# Mutational Analysis of an Antibody Fv Designed Against a Helix-Turn-Helix Protein

The target was a helix-turn-helix DNA binding domain protein from unclassified Caudoviricetes.

Target sequence: MSEVQVHTVAGKLRSEIEEKGFVDIGIGAADHFAVTPSELTSAVALLQEEEGFKLQKYRVQKLGTDNFVTITVLQGSDPKYKAVFDEFNKIEGDK

Starting Fv, numbered sequentially along each chain: VH: EVQLVESGGGLVQPGGSLRLSCAASGLTLNNRGMRWVRQAPGKGLEWVSLILDERFRLYADSVKGRFIISRHNSKNILYLQMNSLRAEDTAVYFCARDLIASGKSVWGQGTAVTVSA VL: DIQLTQSPSFLSASVGDRVTITCRASQGISNSRAWYQQKPGRAPKLLIYATSKLASGVPSRFSGSGSGTVFTLTISSLQPEDFATYYCQQRNLGRWTFGQGTKLEIK

Every structure and binding outcome described here came from computational prediction, and none was measured.

## Round 1: Light-chain S32P

The light-chain mutation S32P, in CDR-L1, was predicted to be tolerated, with affinity close to that of the starting design. Ser32 had hydrogen-bonded to target Glu51, whereas proline, lacking a hydroxyl, only grazed target Glu50 and Glu51. A new salt bridge from heavy-chain Arg97 to target Glu49 and a hydrogen bond from light-chain Asn31 to target Arg14 may have compensated. The starting design remained the current lead.

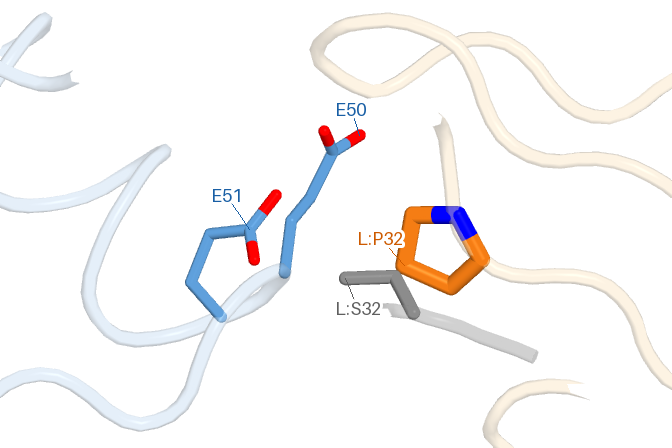
Light-chain S32P is shown with the old side chain in gray, the new one in orange, and target Glu50 and Glu51 in blue. Here and below, any dashes link polar atoms that lie close in one sampled model; the text goes by what most predictions agree on, which may be fewer bonds.

## Round 2: Light-chain G94A

Predicted affinity decreased with light-chain G94A, in CDR-L3. The glycine backbone had hydrogen-bonded to target Glu50, but the alanine variant could not be placed reliably on the target. The loop may need the small size or backbone freedom of glycine, which was retained.

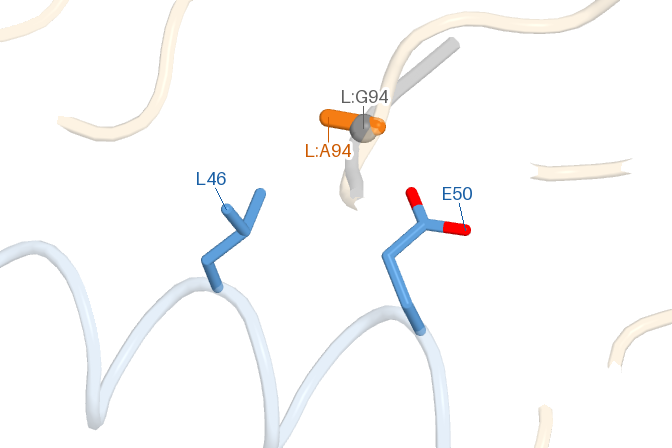
Light-chain G94A is shown beside target Leu46 and Glu50.

## Round 3: Heavy-chain L52R/light-chain G94R

The combination heavy-chain L52R/light-chain G94R was predicted to weaken binding and was discarded. Leu52, in CDR-H2, had rested against target Ser42, Ala45 and Leu46, a largely nonpolar helical patch that seems poorly suited to a long, charged arginine. No dependable complex emerged, and the effects of the two mutations could not be separated.

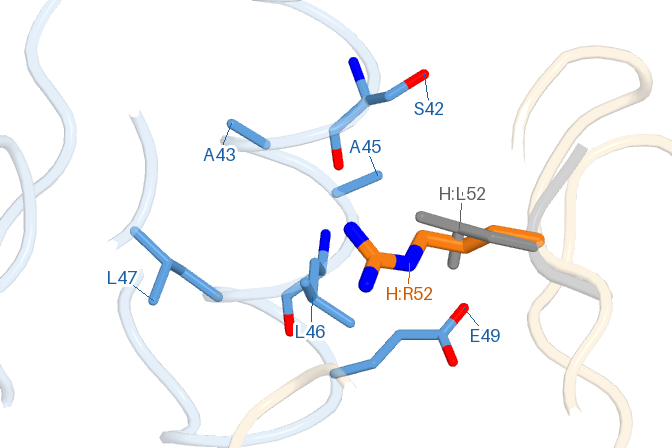
Heavy-chain L52R is superimposed on the earlier design's pose, near target Ser42, Ala45, Leu46 and Glu49.

## Round 4: Heavy-chain G33H

With heavy-chain G33H in CDR-H1, the Fv was less likely to bind, by the model. Gly33 had formed a backbone hydrogen bond to target Glu49. An imidazole ring might obstruct so close an approach, although the variant's placement was too uncertain to confirm this. The current lead was unchanged.

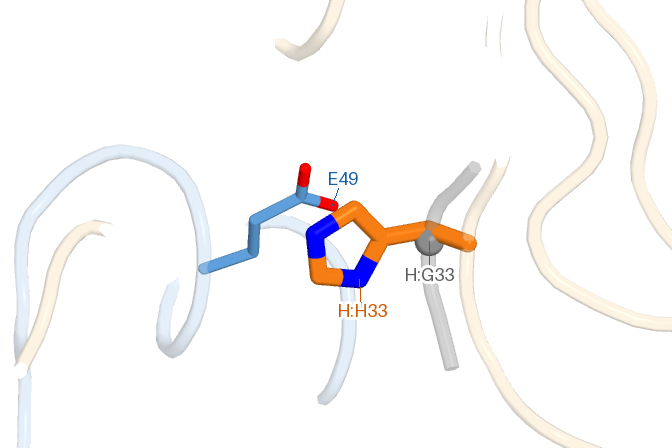
Heavy-chain G33H is shown with target Glu49.

## Round 5: Light-chain G94Y

Light-chain G94Y was predicted to be damaging and was not kept. The model found no reliable binding arrangement, leaving the fate of the backbone bond to target Glu50 unknown. Since both a methyl group and an aromatic ring were disfavored here, the position appeared to depend on glycine itself.

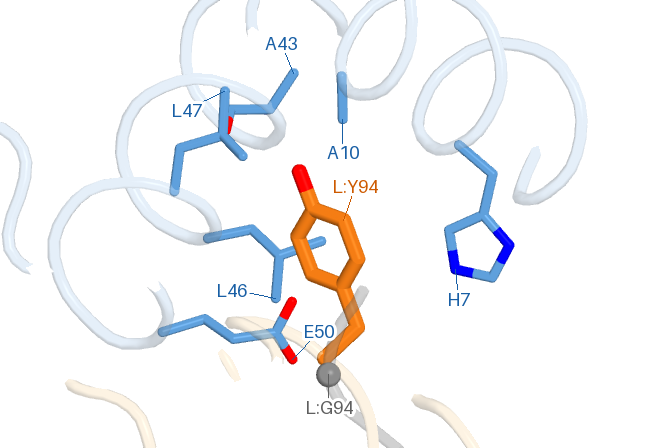
Light-chain G94Y is overlaid on the earlier design's pose, among target His7, Ala10, Leu46, Leu47 and Glu50.

## Round 6: Heavy-chain R57I/A101S

Heavy-chain R57I/A101S, in CDR-H2 and CDR-H3 respectively, was predicted to strengthen binding and became the current lead. Arg57 had only brushed target Glu3, and Ile57 made no persistent target contact; neither did alanine or serine at position 101.

Elsewhere, light-chain Ser32 settled against target Glu50 and light-chain Leu93 against target Leu46, while heavy-chain Asp98 approached the similarly charged target Glu49. Heavy-chain Gly33, Asp53 and Arg55 lost their respective contacts with target Glu49, Ser42 and Met1. These mixed changes did not clearly explain the gain, and neither mutation could be credited alone.

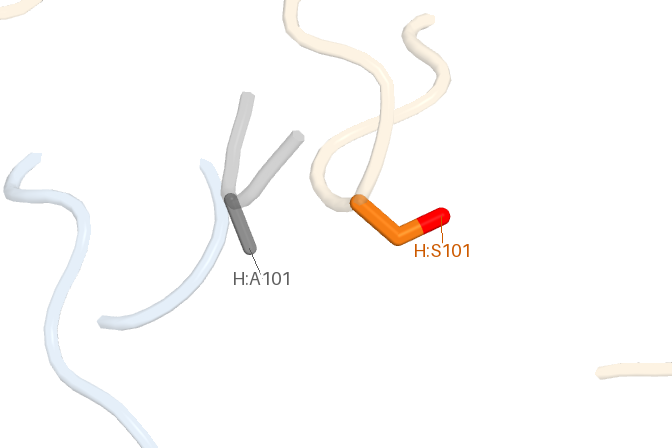
Heavy-chain A101S is shown with the old binder laid onto the new pose and no target residue near enough to draw.

## Round 7: Light-chain S32N

Relative to the new lead, light-chain S32N lowered predicted affinity and was set aside. Like serine, asparagine lay against target Glu50 and hydrogen-bonded to its backbone, but the bond to target Glu51 disappeared. Light-chain Leu93 also left target Leu46. Because proline had given up the Glu51 bond without penalty in the starting design, the cost may have depended on the surrounding fit.

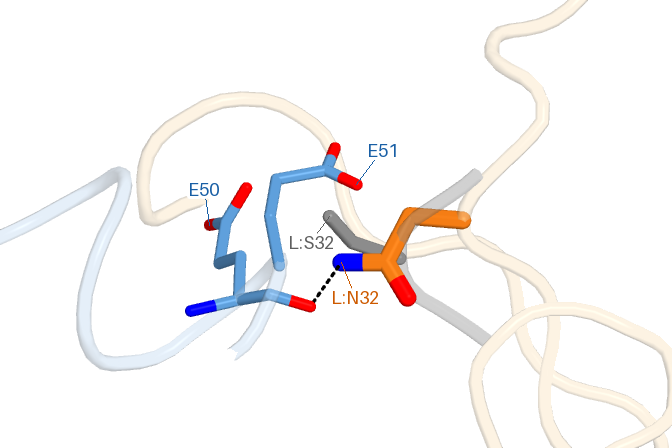
Light-chain S32N is shown next to target Glu50 and Glu51.

## Round 8: Light-chain L93Y

The CDR-L3 mutation light-chain L93Y was predicted to weaken binding, so leucine stayed. Tyrosine preserved the backbone bonds to target His7 and Glu50 and the packing against target His7 and Ala10. It exchanged contact with target Leu46 for Leu47 and Arg14, also hydrogen-bonding to the latter. The larger ring may have disturbed neighboring residues, as light-chain Ser32 no longer lay against target Glu50.

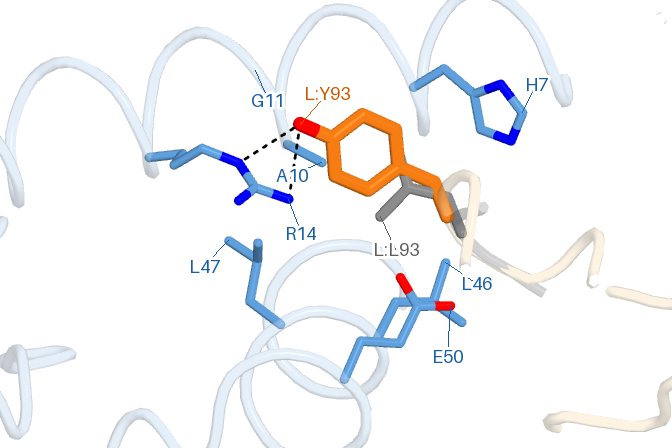
Light-chain L93Y is shown among target His7, Ala10, Arg14, Leu46, Leu47 and Glu50.

## Round 9: Light-chain S32L

Predicted affinity decreased sharply with light-chain S32L, which was rejected. Serine had hydrogen-bonded to target Glu51 and the backbone of target Glu50, whereas the leucine variant yielded no trustworthy complex. A bulky, protruding hydrocarbon side chain was probably a poor match for this acidic surface.

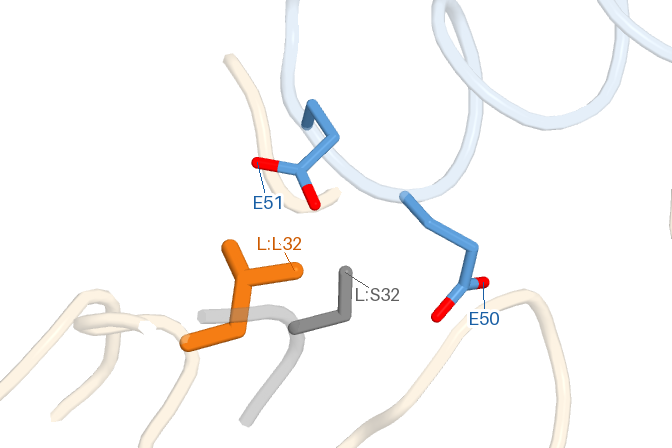
Target Glu50 and Glu51 are drawn beside light-chain S32L.

## Round 10: Light-chain S32T

Light-chain S32T made the Fv less likely to bind, by the model, and was not adopted. Despite retaining a hydroxyl, threonine lost both of serine's hydrogen bonds and simply rested on target Glu51. The Fv shifted, separating heavy-chain Ile100 from target Glu49 and light-chain Leu93 from target Leu46, though new contacts formed elsewhere. Threonine's branched side chain may have fitted poorly.

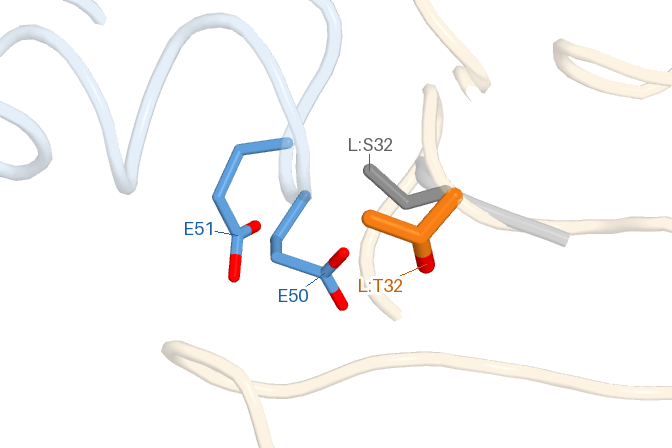
Light-chain S32T is shown with target Glu50 and Glu51, with the old binder superimposed on the new pose.

## Round 11: Heavy-chain R35K/light-chain N92V

Together, heavy-chain R35K/light-chain N92V, in CDR-H1 and CDR-L3, were predicted to be damaging and were dropped. Arg35 had formed a salt bridge with target Glu49, while lysine paired with target Glu50 instead. Both asparagine and valine at light-chain position 92 made only marginal contact. The Fv moved, and heavy-chain Ile100 lost its contact with target Glu49. This rearrangement may have been costly, but it could not be assigned to either mutation.

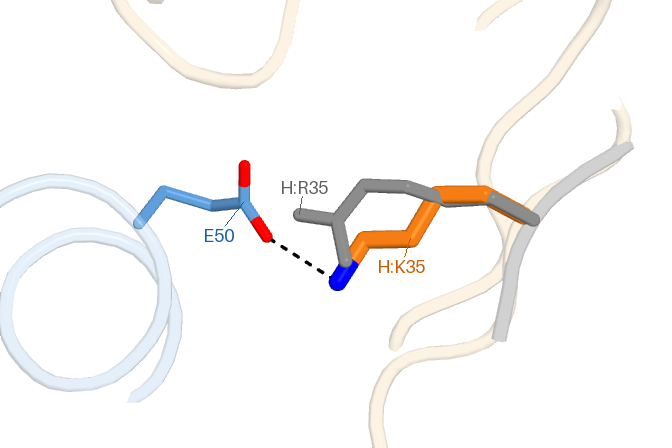
Heavy-chain R35K is shown with target Glu50, with the old binder placed on the new pose.

## Round 12: Heavy-chain D98Q

Heavy-chain D98Q, in CDR-H3, was predicted to weaken binding greatly, and the current lead stood. Asp98 had lain against target Glu49, so removing its charge might have been expected to relieve repulsion. However, glutamine scarcely reached Glu49, heavy-chain Ile100 lost contact with that residue, and heavy-chain Arg35 switched to target Glu50. Aspartate may have helped to position the loop.

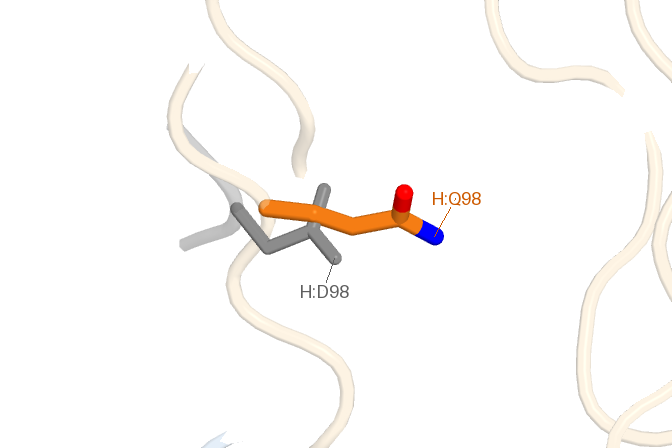
Heavy-chain D98Q is shown with the old binder overlaid on the new pose and no target residue within drawing range.

## Round 13: Heavy-chain F56Y

Predicted affinity increased with heavy-chain F56Y, in CDR-H2, and the mutation was carried forward. Tyrosine kept phenylalanine's contacts with target Glu3, Val6 and Leu46 and added target His7. Heavy-chain Gly33 and Asp53 regained their hydrogen bonds to target Glu49 and Ser42, while heavy-chain Arg35 moved from target Glu49 to Glu50. An aromatic ring with a polar tip plausibly suited this mixed polar and nonpolar surface, although no hydrogen bond from the hydroxyl to the target was identified.

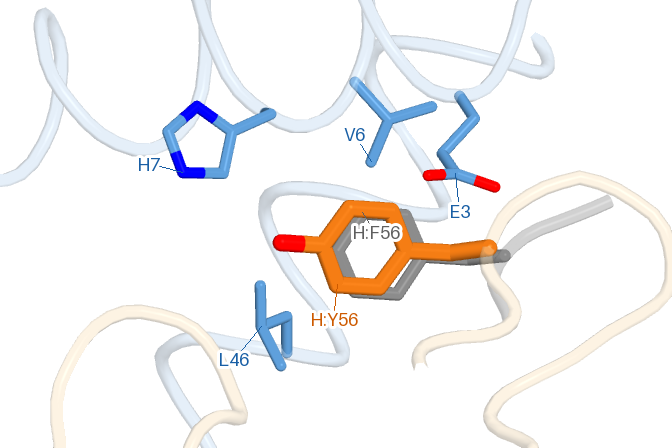
Heavy-chain F56Y is shown with target Glu3, Val6, His7 and Leu46, with the old binder laid onto the new pose.

## Round 14: Heavy-chain I100L

In CDR-H3, heavy-chain I100L was predicted to be advantageous and joined the current lead. Isoleucine had contacted target Glu49, whereas leucine lay against both Glu49 and Glu50 and formed a main-chain hydrogen bond with Glu49. Neighboring heavy-chain Ser101 gained packing and a main-chain bond with target Gln48, and heavy-chain Arg35 recovered its salt bridge to target Glu49. Light-chain Ser32 lost its bond to the target Glu50 backbone. Moving the side-chain branch away from the main chain may have let the loop sit closer to the helix end.

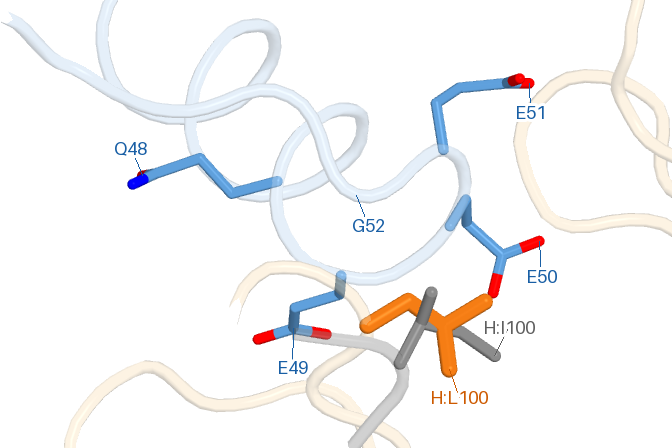
Heavy-chain I100L is shown along target residues Gln48 to Gly52.

## Round 15: Heavy-chain D53S/R55Y

The CDR-H2 variant heavy-chain D53S/R55Y was less likely to bind, by the model, and was not retained. Serine lost the hydrogen bond that Asp53 had made to target Ser42. Tyrosine kept the contact of Arg55 with target Ser2 and its main-chain bond to target Glu3, but lost those with target Ser38, Glu39 and Ser42. Either mutation, or both, could have been responsible.

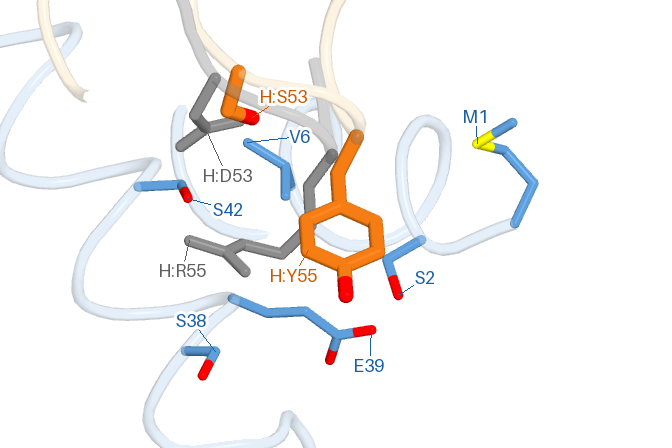
Heavy-chain D53S/R55Y is shown near target Ser2, Ser38, Glu39 and Ser42.

## Round 16: Heavy-chain D98S

Heavy-chain D98S decreased predicted affinity, so aspartate was kept. In the current lead Asp98 sat near target Glu50, and serine removed that like-charge pairing while making little contact itself. Heavy-chain Leu100 lost its packing against target Glu49, and heavy-chain Ser101 disengaged from target Gln48. A new salt bridge from heavy-chain Arg97 to target Glu49 evidently did not compensate. As with glutamine, the losses suggested that aspartate supported the shape of CDR-H3.

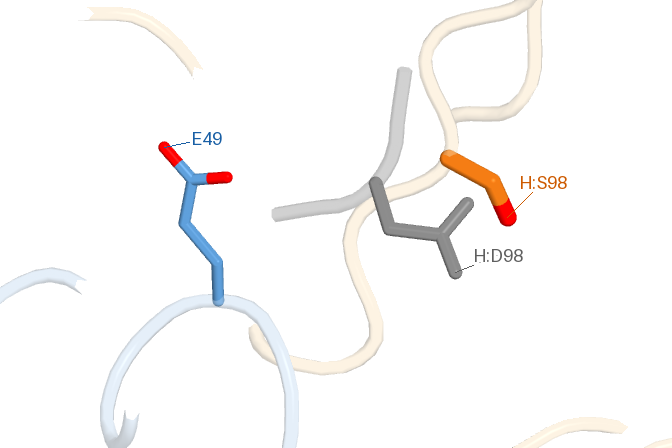
Heavy-chain D98S is shown beside target Glu49.

## Round 17: Heavy-chain R55L

Heavy-chain R55L left predicted affinity essentially unchanged and did not replace the current lead. Leucine lost arginine's hydrogen bonds to target Ser38 and Ser42, yet preserved the packing against target Ser2, Ser38 and Glu39 and the main-chain bond to target Glu3. Alongside the tyrosine variant, which lost part of that packing, this suggested that fit mattered more than charge.

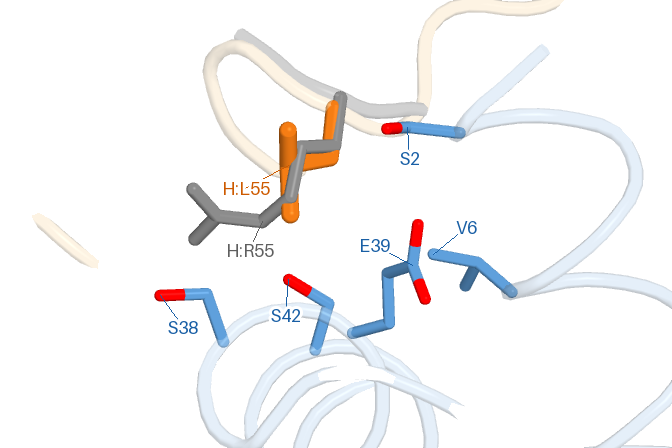
Heavy-chain R55L is shown with target Ser2, Val6, Ser38, Glu39 and Ser42.

## Final design and interface preferences

The best design was the lead from round 14, carrying heavy-chain F56Y/R57I/I100L/A101S and an unchanged light chain. Its interface was modelled with confidence, and its predicted binding was far stronger than that of the starting Fv.

Final sequence: VH: EVQLVESGGGLVQPGGSLRLSCAASGLTLNNRGMRWVRQAPGKGLEWVSLILDERYILYADSVKGRFIISRHNSKNILYLQMNSLRAEDTAVYFCARDLLSSGKSVWGQGTAVTVSA VL: DIQLTQSPSFLSASVGDRVTITCRASQGISNSRAWYQQKPGRAPKLLIYATSKLASGVPSRFSGSGSGTVFTLTISSLQPEDFATYYCQQRNLGRWTFGQGTKLEIK

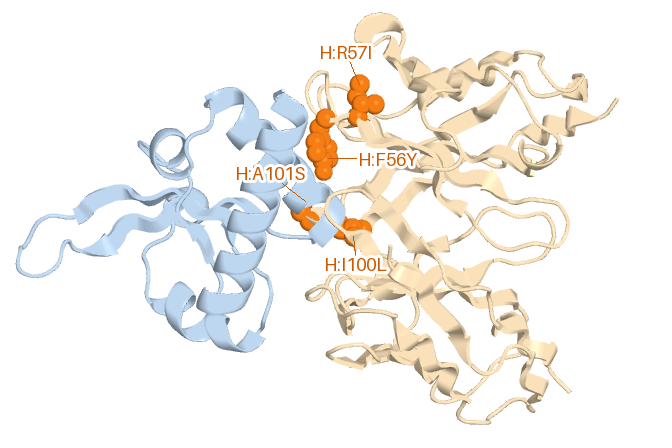
The final complex is shown with the target in pale blue, the binder in pale orange and the side chains that differ from the start as orange spheres.

The predictions favored a binder that surrounded the acidic helix end at target Gln48 to Glu51. Heavy-chain Arg35 and light-chain Arg91 supplied positive charge, and light-chain Ser32 and Trp96 supplied hydrogen bonds. Heavy-chain Gly33, Leu100 and Ser101 and light-chain Gly94 bonded through their backbones, with leucine preferred to isoleucine at heavy-chain position 100.

On the adjoining helical surface, the model favored tyrosine at heavy-chain position 56, against target Glu3, Val6, His7 and Leu46, with leucines at heavy-chain position 52 and light-chain position 93. Heavy-chain Asp53 provided a polar partner for target Ser42, and either arginine or leucine served at heavy-chain position 55.

The predictions argued against replacing heavy-chain Gly33 or light-chain Gly94, enlarging light-chain Leu93 to tyrosine, or putting asparagine, threonine or especially leucine at light-chain position 32, where only proline was a tolerated substitute. They also favored keeping heavy-chain Asp98, since both neutral replacements lowered predicted affinity despite removing an apparent charge conflict.